The target was a bacterial SET domain-containing protein.

Target sequence: MKKKREKLFRHPDIVISTCDFGHGIFTTKSLPADTTLEECPYLRINADECAGTLDDYVFNLESSEDNGSEVYSLVLGWGSLFNHSYKHNTEYWHDTDRDLIVFHTIKKVAAGKQLFVNYGKEWWTSRDLTPE

Starting minibinder sequence: SRIAEAIDEALYSGGYGGDLNNPEAIVFVILAIIIAAGNALPVSKLSDDDKKALKSMYKKLEDKDKEDDPDDTDLSKAFRQAAKYIIEDTLKNN

The two are predicted to dock like this:
Amino acid sequence: MKKKREKLFRHPDIVISTCDFGHGIFTTKSLPADTTLEECPYLRINADECAGTLDDYVFNLESSEDNGSEVYSLVLGWGSLFNHSYKHNTEYWHDTDRDLIVFHTIKKVAAGKQLFVNYGKEWWTSRDLTPE
Amino acid sequence: SRIAEAIDEALYSGGYGGDLNNPEAIVFVILAIIIAAGNALPVSKLSDDDKKALKSMYKKLEDKDKEDDPDDTDLSKAFRQAAKYIIEDTLKNN
């Protein structure tokens, strides 16, 4: 069933380009801190429905230490292509009022540089890894 | 077409055998479409063959939803819904 589409933002100066082992999101111009990069719809996926390598393609949406329940988001846009670095320059948040995930810079990013997110502490510790 | 080639690579060259019950295969189809359509520069539009490939893939996803397949899961259905959304969005914007 078709859903009525809002006009969603994607910054004109971000592009998909190649990196060492795949694709990533890069900026073509210098971006200030706190620049909105993309607004994407997402699907809510219960973590117990998600297994194996699928965990690498979803984002954390909700978690509760009290009952251990987790909800992931499957991003419907370019947001799936942001690569990971603990020296990240980009963060995301879920705007649950609009059912969108929003990506934005957290520092100035020079022209030509890749935009990285950090998947968060739980993502790293569940895989016995540390952020770089 | 670029999109037909990208979808074929995602489903068949990666060892998934065209299995639309497999959420990993569906994720790779979604990513292949995003990359191929995103790499079409803003001054380029989807070719008629690209649109045909997207419509063909959409129909395969719809037909899979109609099958009574005991291996199908709610997760696979959600990923197929996501793939259909991405195809619709891609066709609407190009």

All structures and all effects on binding were computed, not measured.

The first design carried G38Y, for which weaker binding to the target was computed. In the starting binder, which remained the baseline, G38 lay in helix 2 and only grazed target I16 and W78. The variant could not be placed reliably on the target, so a lack of room for the tyrosine ring is only an inference.

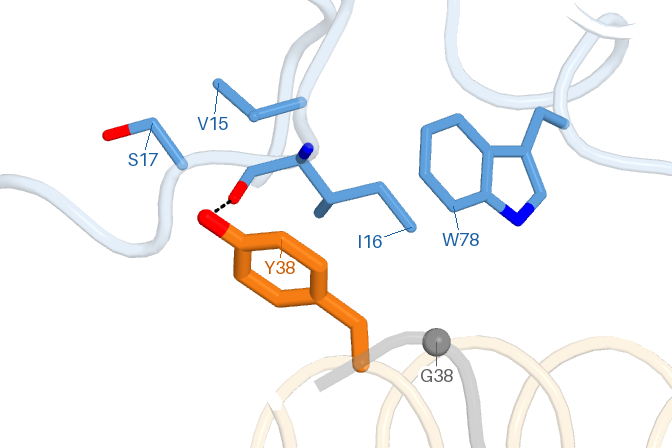
G38Y, with the old residue in gray, the new side chain in orange and target V15, I16, S17 and W78 in blue. In every panel, a dashed line is a polar contact in that particular model; the discussion ignores those that don't recur across predictions.

When Y85E was introduced, the predicted verdict for binding was impairment, and the edit was dropped. Y85, in binder helix 4, had rested against target P41 and L76. No dependable arrangement emerged for the glutamate variant, but a charged carboxylate would plausibly be a poor substitute for an aromatic ring on these nonpolar residues.

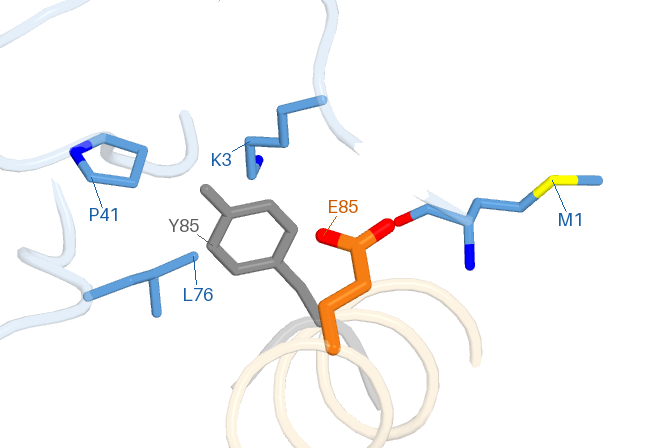
Y85E shown with target M1, K3, P41 and L76.

I35L gave a worse predicted binder than the baseline. I35 of binder helix 2 had packed against target H23 and L81, whereas the contacts of the leucine were uncertain. Because the two side chains are equal in size and similarly hydrophobic, the result suggested that this site was sensitive to where the side chain branches. Isoleucine was retained.

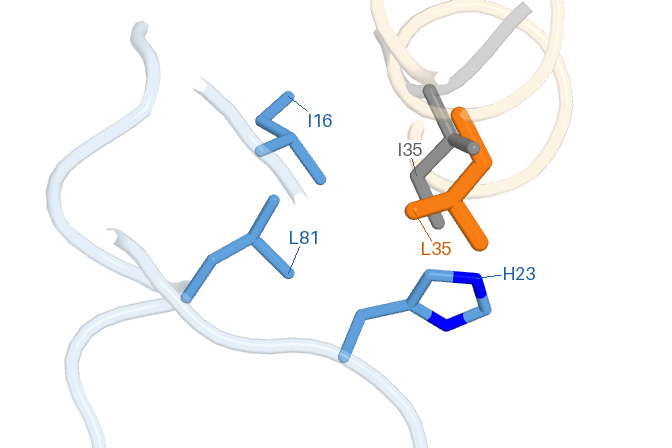
Close-up of I35L with target I16, H23 and L81.

In silico, E24D lowered affinity for the target and was set aside. From binder helix 2, E24 had formed hydrogen bonds to target T53, including its backbone, and had leaned on target L54. Aspartate keeps the charge but is one methylene shorter and may have fallen short of T53, although the variant gave no trustworthy structure in which to check this.

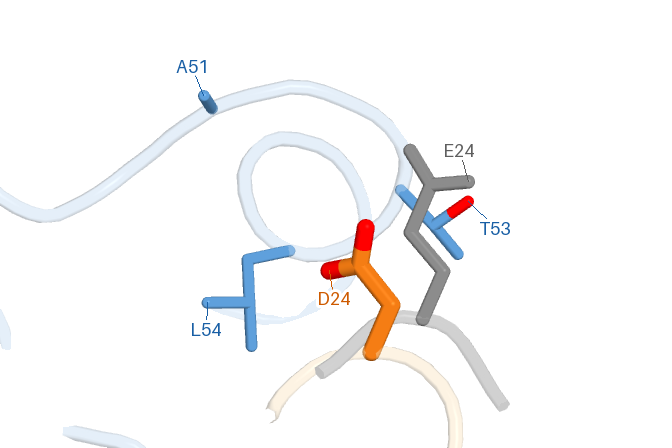
E24D alongside target A51, T53 and L54.

The D74R variant was predicted to be about as good a binder as the baseline. D74, in binder helix 4, had no stable contact with the target, while the arginine formed a salt bridge with target E49. The new ion pair brought no evident benefit, perhaps because desolvating and ordering a flexible side chain offset the attraction. The baseline was unchanged.

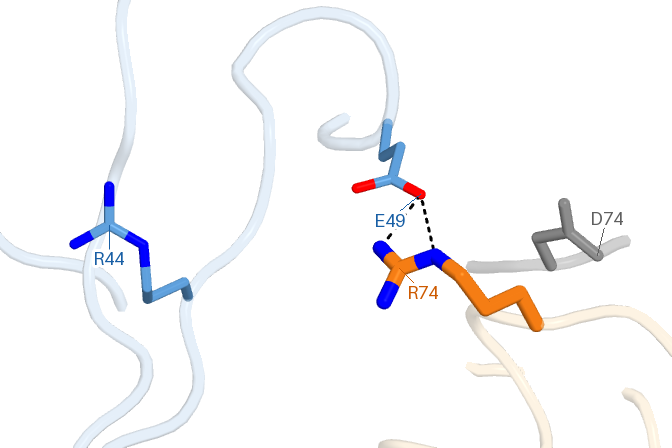
D74R with target R44 and E49.

Carrying D89V, the binder was expected to attach to the target less firmly, and the edit was not kept. D89 of binder helix 4 had made no persistent target contact, and the valine variant could not be positioned with confidence, so contacts did not explain the loss.

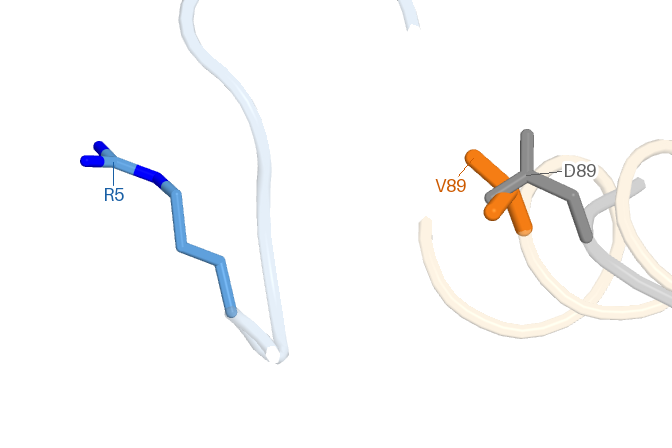
Close-up of D89V and target R5.

For F28R, the computation returned tighter binding, and this design became the baseline. F28 of binder helix 2 had lain against target Y57, whereas the arginine held no lasting contact with the target. Elsewhere, binder I86 gained packing against target G77. The aromatic contact was evidently dispensable. Its removal may have let the binder settle differently, but the contacts at position 28 did not themselves account for the gain.

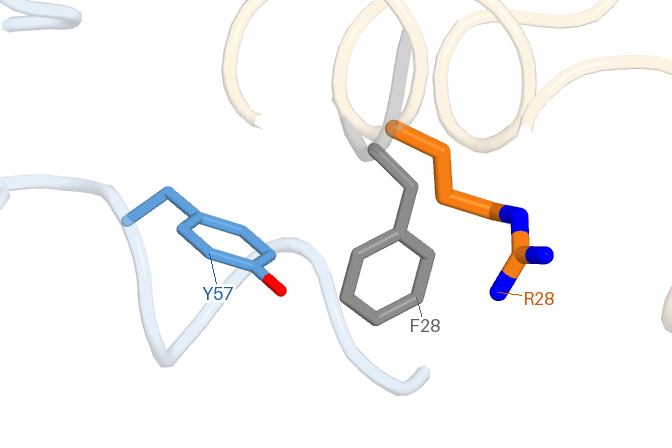
F28R shown with target Y57.

With A82I added to the F28R baseline, the prediction was severe impairment of binding, and alanine was kept. A82, in binder helix 4, had set its methyl group against target L74. The variant yielded no reliable complex. A bulkier, β-branched side chain probably could not fit where the helix came close to the target.

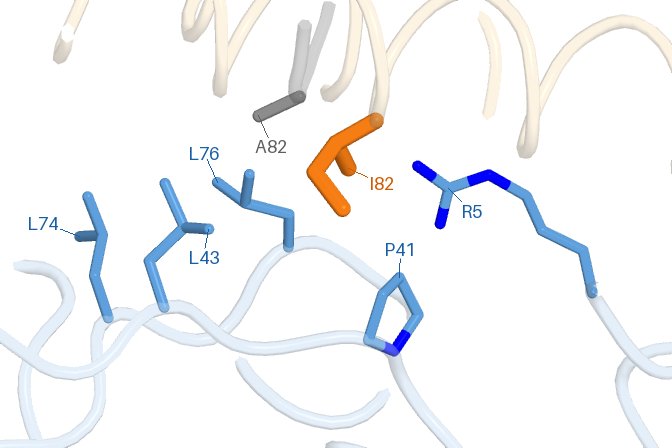
A82I among target R5, P41, L43, L74 and L76.

P23I made a worse binder by prediction and was discarded. P23 of binder helix 2 had contacted target L54, and the placement of the isoleucine was unresolved. Since isoleucine could also offer a nonpolar surface, the compact ring of proline or its restraint on the backbone may have been what mattered.

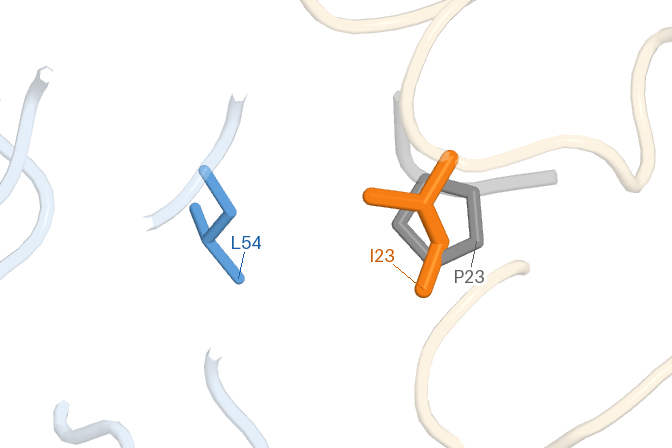
Close-up of P23I with target L54.

Modelled affinity for the target fell with A82L, which was also rejected. The baseline contact was again that of binder A82 with target L74, and again the variant had no well-defined binding mode. Both larger residues fared worse than alanine, consistent with limited space. The smaller penalty for leucine than for isoleucine might reflect its greater flexibility and better compatibility with a helix.

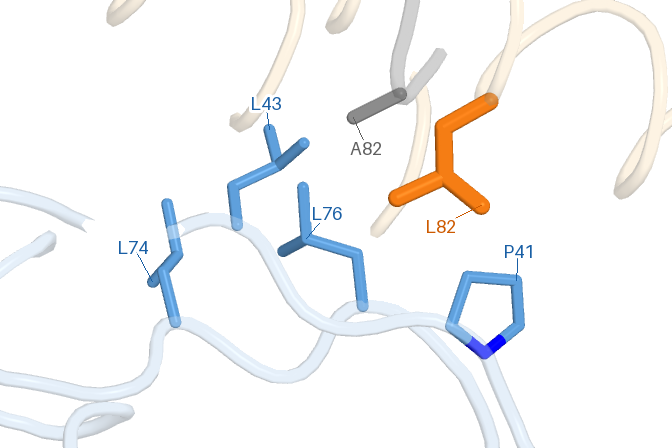
A82L among target P41, L43, L74 and L76.

The I34R variant was computed to be a far worse binder than the baseline and went no further. I34, in binder helix 2, had packed against target W78. Where the arginine would lie could not be established, but replacing a compact hydrophobic group with a long, charged one probably disrupted a nonpolar part of the interface.

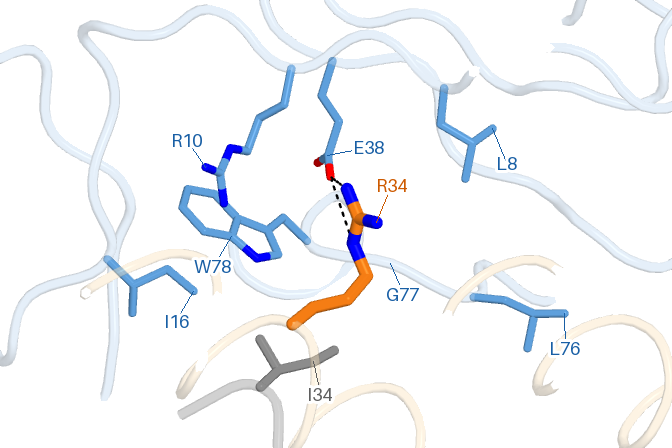
I34R with surrounding target residues, including R10, L76, G77 and W78.

With I86Q, the binder was predicted to attach about as firmly as before. I86 of binder helix 4 had packed against target L76 and G77; glutamine gave up L76, stayed against G77 and formed a hydrogen bond to its backbone. Binder E24 shifted its packing from target L54 to G52 and T53, and binder F79 gained target L43, while binder V27 and L75 lost target Y57 and I45, respectively. These changes appeared to balance, and the baseline kept isoleucine.

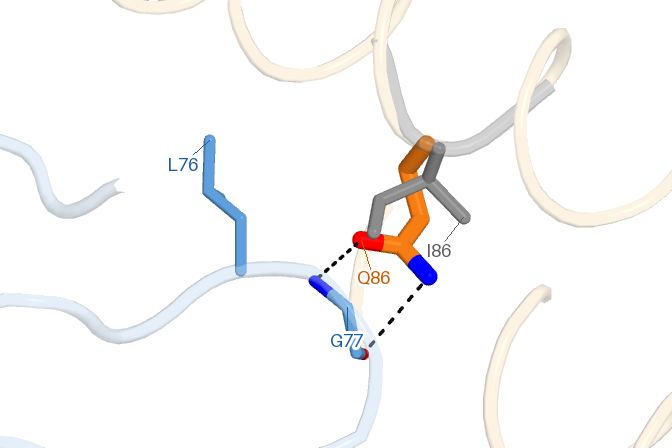
I86Q alongside target L76 and G77.

Essentially unaltered binding was computed for N93L, which was not adopted. Near the end of binder helix 4, asparagine and leucine alike only brushed target R10. In the variant, binder K92 came close to the similarly charged target R5, and binder F79 lost its contact with target I45. Position 93 seemed too peripheral for added hydrophobicity to help.

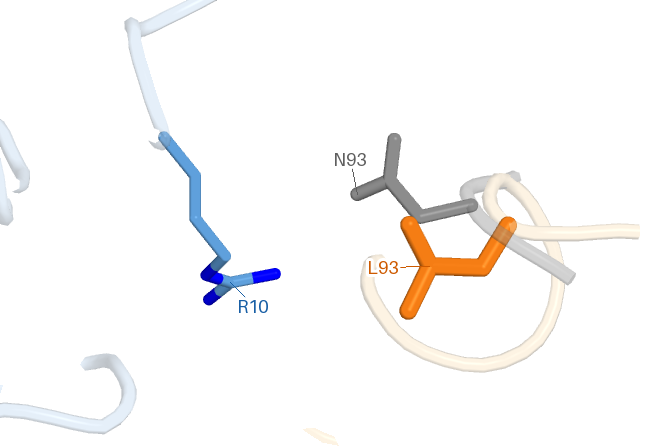
N93L shown with target R10.

When A40D was introduced, the predicted verdict was no appreciable change, and the baseline stood. A40 of binder helix 2 had made only glancing contact with target V15, whereas D40 formed a backbone-to-backbone hydrogen bond with target I16. That bond did not involve the carboxylate, so the new side chain may have had little of its own to contribute.

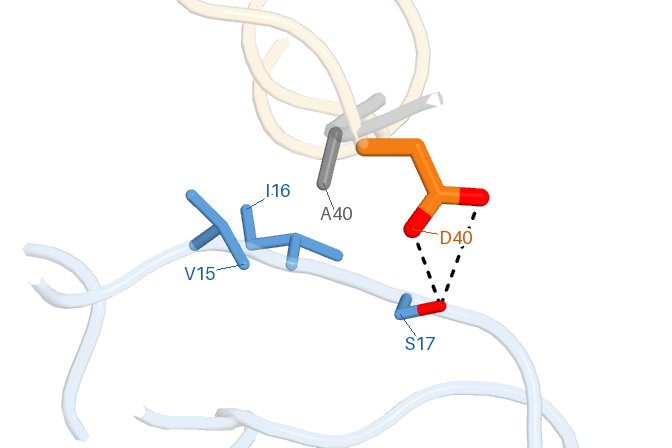
Close-up of A40D with target V15, I16 and S17.

L75I produced no real change in predicted binding and was not carried forward. At this position in binder helix 4, both isomers packed against target I45 and E49. The site thus appeared indifferent to branching, unlike binder position 35, where the opposite exchange had been unfavorable.

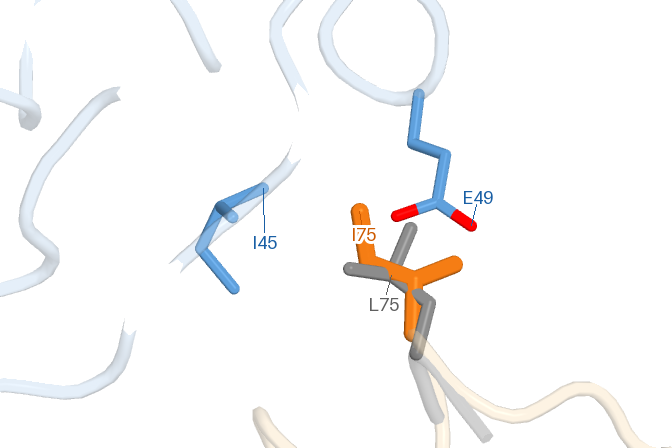
L75I alongside target I45 and E49.

In silico, A78R raised affinity for the target, and it joined F28R in the baseline. A78 of binder helix 4 had scarcely reached target L43, but the arginine formed a hydrogen bond to the backbone of target R44 and a salt bridge with target E49. Binder E24 moved its packing from target L54 to T53. Binder I34 and I35 gained target G77 and L81, respectively, while binder L75 and I86 lost target I45 and G77. Since D74R had also paired with E49 without benefit, the advantage here may have come from the additional backbone bond or the accompanying repacking.

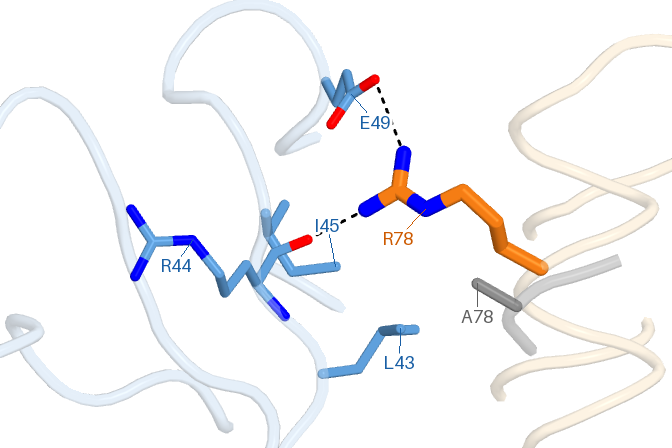
A78R with target L43, R44, I45 and E49.

The F79L variant was a better predicted binder than the F28R + A78R baseline and replaced it. F79, in binder helix 4, had contacted target L43, I45 and L54, of which leucine retained only L43. However, binder I34 gained packing against target L81 and binder R78 against target L43, although binder D74 also drew near the negative charge of target E49. The smaller side chain may have allowed other parts of both helices to seat more closely.

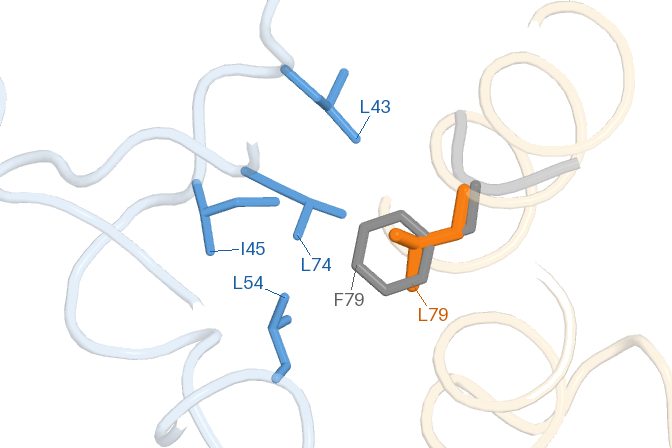
F79L among target L43, I45, L54 and L74.

The best design overall was F28R + A78R + F79L, which was predicted to bind far better than the starting binder and had a confidently modelled interface.

Its sequence was: SRIAEAIDEALYSGGYGGDLNNPEAIVRVILAIIIAAGNALPVSKLSDDDKKALKSMYKKLEDKDKEDDPDDTDLSKRLRQAAKYIIEDTLKNN

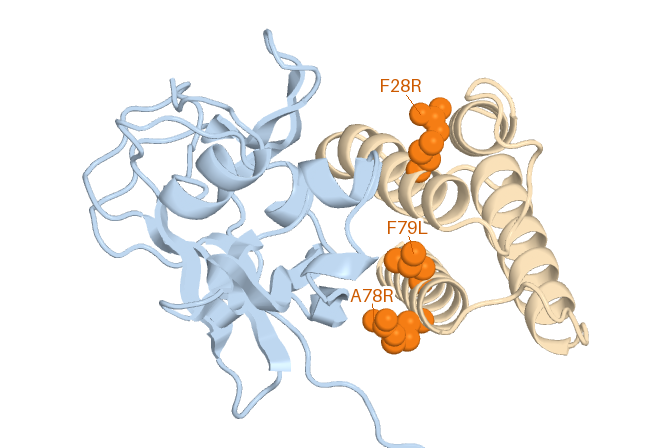
The whole final complex, with the target in pale blue, the binder in pale orange and the side chains that differ from the start as orange spheres.

Taken together, the predictions favored a largely hydrophobic face on binder helices 2 and 4, supported by well-placed polar side chains. On helix 2, they favored isoleucine at position 34, against target G77, W78 and L81, and at position 35, against target H23 and L81. They also preferred proline at 23 and the reach of glutamate at 24 for hydrogen bonding to target T53. Binder V27 covered target T53 and L54, and binder L31 met target Y57, although neither was varied. At binder position 28, an arginine without stable target contact was preferred to an aromatic ring.

On helix 4, the predictions favored arginine at 78 to engage the backbone of target R44 and the charge of E49, leucine over phenylalanine at 79 beside target L43, a small residue at 82, and tyrosine at 85 against target P41 and L76. Binder positions 40, 74, 75, 86 and 93 tolerated the single alternatives tried, and a new hydrogen bond or salt bridge did not guarantee a predicted gain. The changes to avoid were arginine at binder position 34 and added bulk at 82, especially isoleucine, followed by a large ring at 38, glutamate at 85, isoleucine at 23, valine at 89, and even the conservative exchanges E24D and I35L.